Student: The target is a CBS domain-containing protein: MSTTLERPSTDLTVGELMQPPGLQISDDATADTAMDVLLSSGTGHLLVRDEDGRCAGLLTRLHLAPFQARSWYTEHTRVRDIRHDRGPFATASMPVALAATAMRSRGLDAWPVIDHDGHAIGLLTA

The starting nanobody is: QVQLQESGGGLVQPGGSLRLSCAASGFTVSDYNMSWVRQAPGEGREWVSYIAGDGGTTYYADSVKGRFTIARDNVKNTLYLLMDSLKSDDTAVYYCARYGSPNGAYIGPGSRIVWGQGTQVTVSS

Numbering each chain sequentially, where do they meet?

Tutor: Around the target's Q24–S26 strand and a helix carrying T33, D36, V37, S40 and S41. The binder's CDR3 pairs with the strand, while its framework lies against the helix. All structures and binding outcomes here are predicted, not measured.

Student: Binder Y50 in CDR2 grazes target S41. In CDR3, Y106 covers target Q24–S26 and R49, while I107 pairs with the strand and touches target I25 and V37. What about Y50→N, Y106→E and I107→V?

Tutor: Predicted binding is greatly reduced, and no reliable pose emerges. Lost packing along the strand may be responsible, though no mutation is isolated. The starting design remains our template.

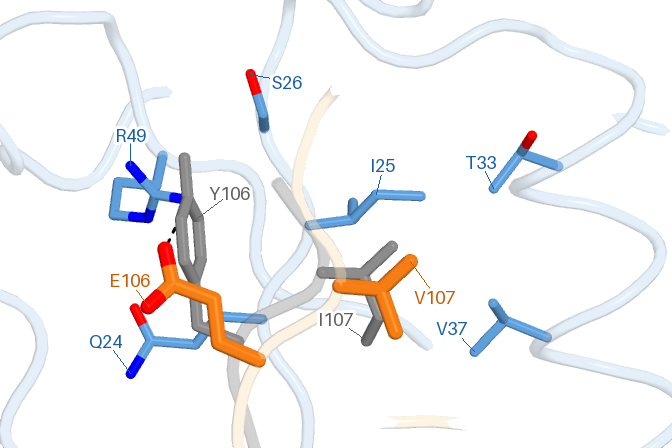
Binder I107→V and Y106→E, with old side chains gray, new ones orange, and target residues including Q24–S26 and R49 blue. Each close-up shows one of several predicted models, with close polar atoms joined by dashes; some don't hold up in repeat predictions, and the text doesn't count them.

Student: Beside I107, binder G108 skims target S26 and A29, and P109 rests on target S26 and D28. What do I107→T, G108→L and P109→W do?

Tutor: They sharply reduce predicted binding, leaving no dependable pose. Threonine may weaken nonpolar packing, and the larger neighbours may crowd the loop.

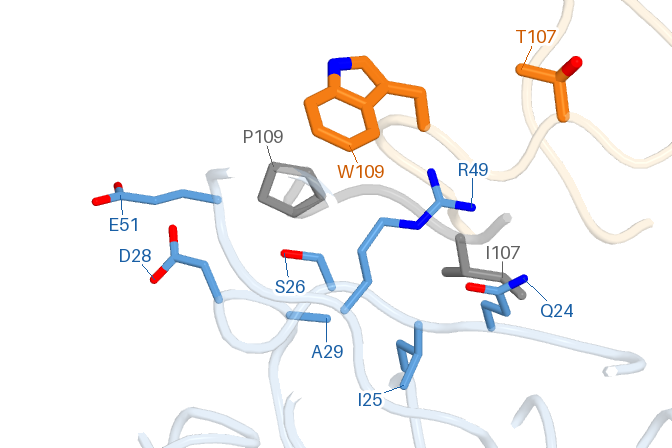
Binder I107→T and P109→W overlaid on the template pose, near target I25, S26 and D28.

Student: Binder R112 forms a salt bridge with target D32. Suppose R112→Y accompanies P109→T?

Tutor: Predicted binding is essentially unchanged, so the template stays. T109 has no stable contact, but Y112 lies against target I25, S26, A29 and T33, perhaps offsetting the losses.

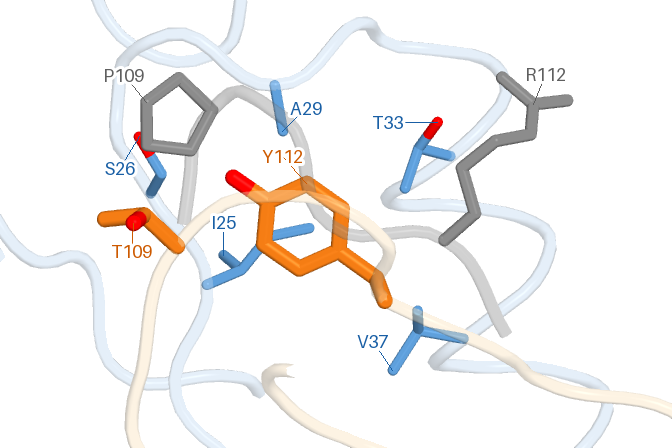
Binder R112→Y and P109→T near target I25, S26, A29 and T33, with the template overlaid on the mutant pose.

Student: Binder I113, late in CDR3, touches target D36 and V37. And I113→V?

Tutor: Predicted binding is improved, and this mutant becomes the template. Valine keeps both contacts, and binder W115 now reaches target L39. Removing one carbon may let the framework settle against the helix.

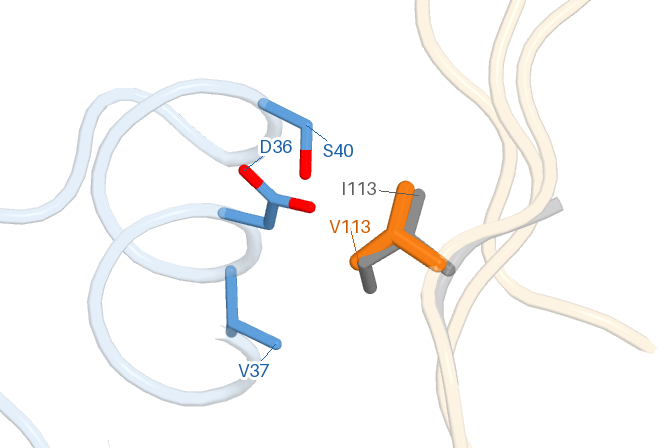
Binder I113→V beside target D36, V37 and S40.

Student: Binder Y99 in CDR3 touches target L23, S40 and S41. What about Y99→R, with Y50→L at the edge and Y106→I over the strand?

Tutor: Predicted binding is greatly reduced. The pose changes: L50 meets target D36, R99 forms a salt bridge with it and a hydrogen bond with target S40, and I106 moves to target D32 and Q68. These contacts apparently cannot replace the tyrosines' packing.

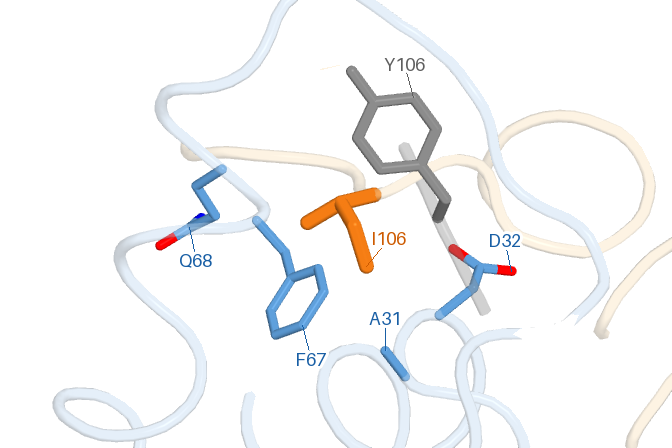
Binder Y106→I near target D32 and Q68, with the template overlaid on the mutant pose.

Student: How about Y99→Q at the helix end, with I107→L against target I25 and V37?

Tutor: The template stays, with predicted binding about the same. Q99 trades packing for a hydrogen bond to target S40. L107 keeps its packing and backbone bonds, suggesting that a similarly sized nonpolar residue fits.

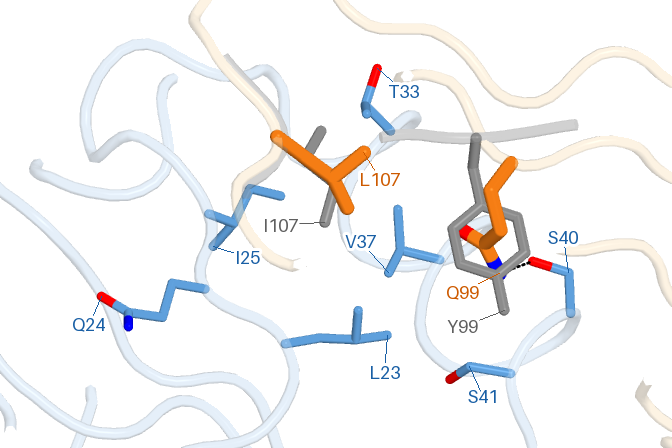
Binder I107→L and Y99→Q near target I25, V37 and S40.

Student: What if Y106→M and I107→V along the strand accompany V113→Y against the helix?

Tutor: Predicted binding is severely reduced, with no trustworthy pose. Tyrosine might crowd the helix while the other mutations thin the strand packing.

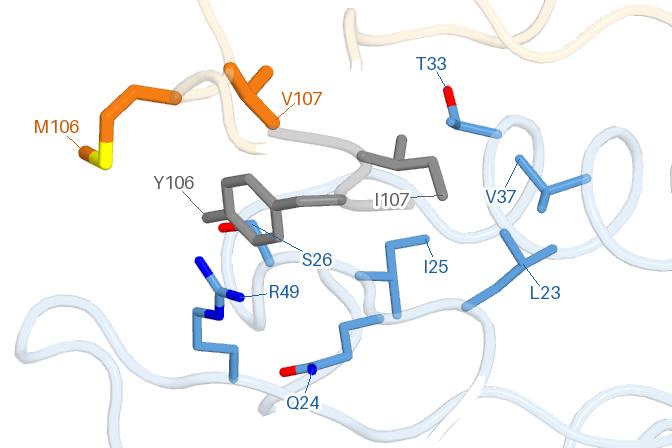
Binder I107→V and Y106→M overlaid on the template pose, near target Q24–S26 and R49.

Student: And Y106→H alone, changing the ring that covers target Q24–S26 and R49?

Tutor: That greatly reduces predicted binding. Histidine touches target Q24 and hydrogen-bonds to R49, but loses I25 and S26. Binder S111 also loses its backbone bond to target T33. Tyrosine's broader ring probably covers the strand better.

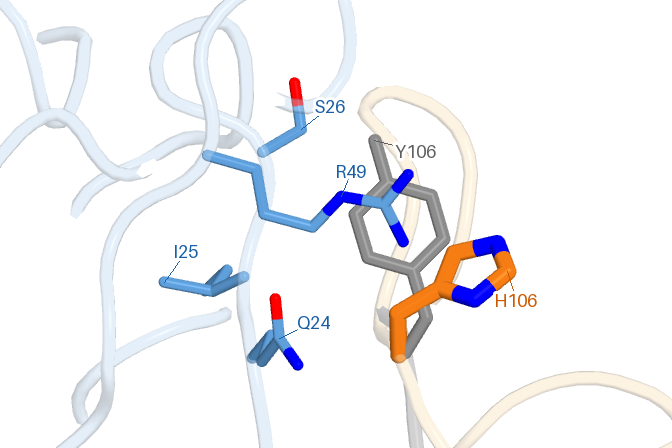
Binder Y106→H beside target Q24–S26 and R49.

Student: Binder V113 sits on target D36 and V37. What does V113→N do?

Tutor: Predicted binding is strongly reduced. Asparagine keeps target D36 and hydrogen-bonds to S40, but gives up V37. This spot appears to need nonpolar contact more than a hydrogen bond.

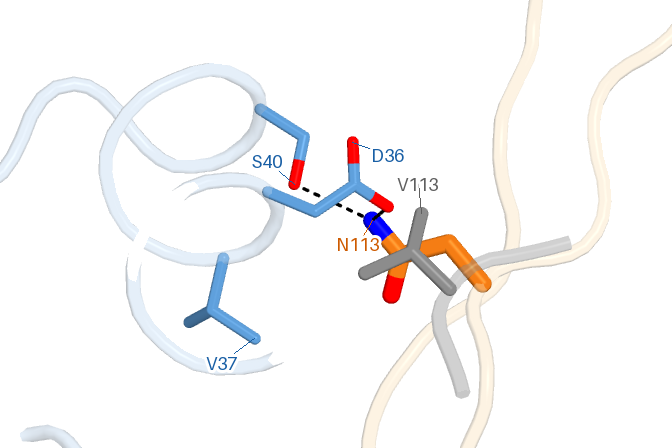
Binder V113→N beside target D36, V37 and S40.

Student: Binder A105 touches target L23 and bonds to Q24 through the backbone. What about A105→F, with P109→A by the strand and V113→I on the helix?

Tutor: There is a large reduction in predicted binding. F105 adds target G22, A109 keeps only D28, and I113 holds valine's contacts. Binder Y99 leaves target L23 and gains hydrogen bonds, while binder R45 and S111 lose helix contacts. The bulkier isoleucine may shift the fit.

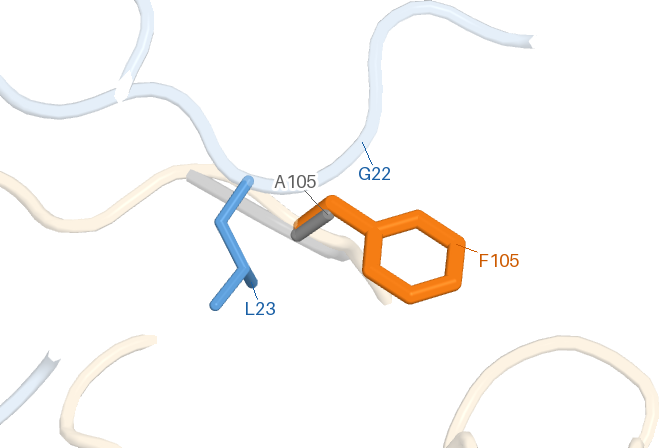
Binder A105→F beside target G22 and L23.

Student: Suppose A105→F and P109→A come instead with Y99→F, whose old ring touches target L23, S40 and S41?

Tutor: Predicted binding is improved, and all three enter the template. F99 keeps those contacts, F105 adds target G22, and A109 touches D28. Compared with the previous mutant, retaining V113, dropping the hydroxyl at 99, or both seem to make the difference.

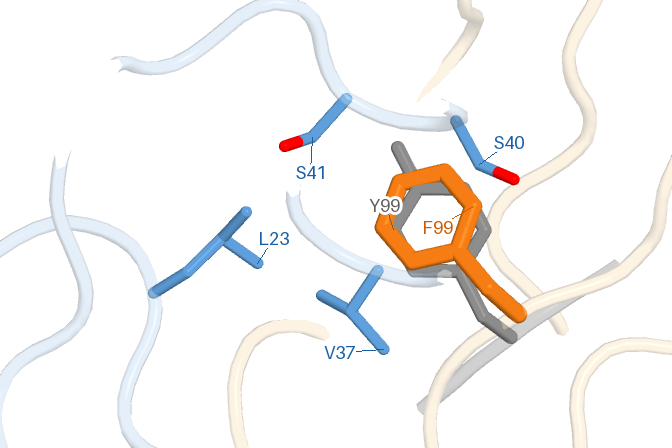
Binder Y99→F near target L23, S40 and S41.

Student: Those phenylalanines now cover target G22, L23, S40 and S41. What follows from F99→I and F105→N?

Tutor: Improved predicted binding, so both carry forward. I99 keeps target S40 and S41 but loses L23, while N105 preserves its predecessor's contacts. Binder V37 and W115 gain contact with target S40, so smaller side chains may let the framework approach.

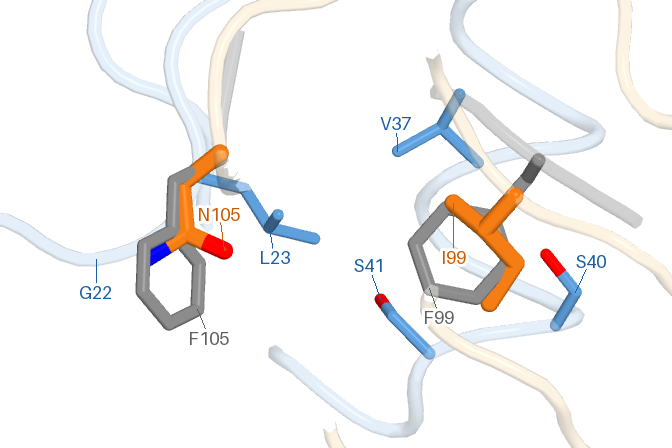
Binder F99→I and F105→N near target G22, L23, S40 and S41.

Student: Binder S35 in CDR1 hydrogen-bonds to the backbone of target S40, Y50 now rests on target S41, and S111 brushes target T33. What about S35→N, Y50→F and S111→W?

Tutor: Predicted binding is greatly reduced. N35 touches target S40 without that bond, F50 has no lasting contact, and W111 still only brushes T33. Binder R45 and W115 lose target L39. The hydroxyls at 35 and 50 may help seat the helix end.

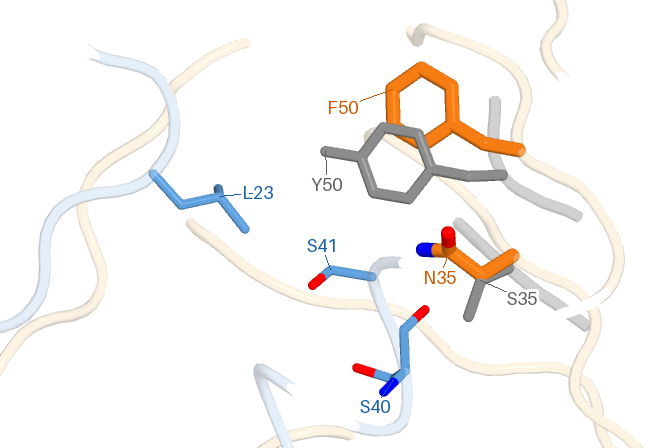
Binder S35→N and Y50→F near target L23, S40 and S41.

Student: Binder N105 touches target G22 and L23, and A109 touches D28. How do N105→H and A109→S fare with S111→K, beside target T33?

Tutor: They reduce predicted binding. H105 loses target G22, S109 adds a hydrogen bond to D28, and K111 stays peripheral. The new bond may not repay the lost packing.

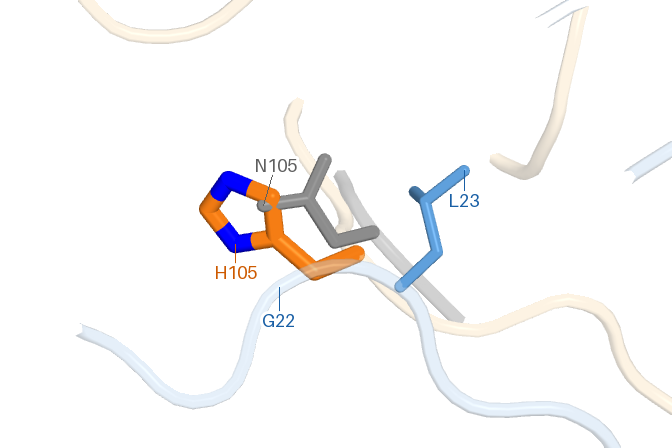
Binder N105→H beside target G22 and L23.

Student: At those same contacts, what about N105→F and A109→Y?

Tutor: Predicted binding is reduced. Both keep their partners, while packing against target S40 passes from binder V37 to S35. The contacts offer no clear explanation.

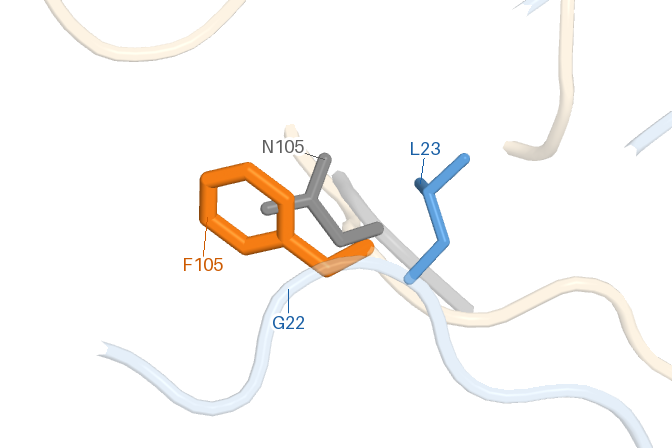
Binder N105→F beside target G22 and L23.

Student: Which design is best overall?

Tutor: The template carrying Y99→I, A105→N, P109→A and I113→V, with a confidently modelled interface and predicted binding greatly improved over the start: QVQLQESGGGLVQPGGSLRLSCAASGFTVSDYNMSWVRQAPGEGREWVSYIAGDGGTTYYADSVKGRFTIARDNVKNTLYLLMDSLKSDDTAVYYCARIGSPNGNYIGAGSRVVWGQGTQVTVSS

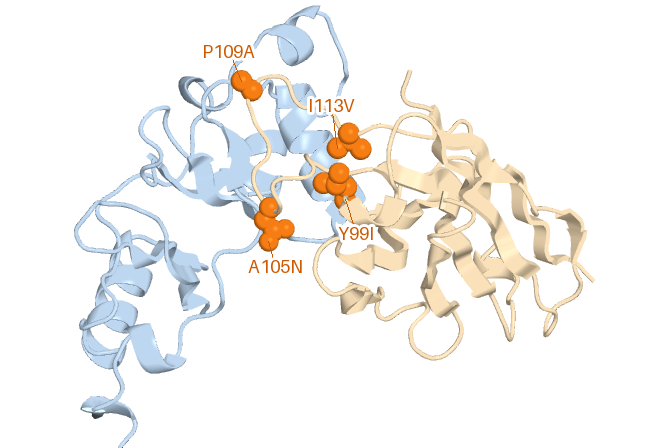
The final complex, with the target pale blue, the binder pale orange and mutated side chains as orange spheres.

Student: What does this target want from a binder?

Tutor: Along the strand, the predictions favor backbone pairing through binder positions 105 and 107, a broad tyrosine ring at 106, and isoleucine or leucine at 107. Against the helix, they favor small, nonpolar valine at 113 and a nonpolar residue at 99, supported by binder S35, Y50 and the framework's V37, R45, W47 and W115. Asparagine at 105 and alanine at 109 suit the best combination, though neither is tested alone.

They disfavor histidine at 106 and asparagine or extra bulk at 113. Shortening 107 also looks risky, though that evidence comes from combined mutations. Above all, they argue against giving up close packing along the strand or at 113 merely to gain a hydrogen bond.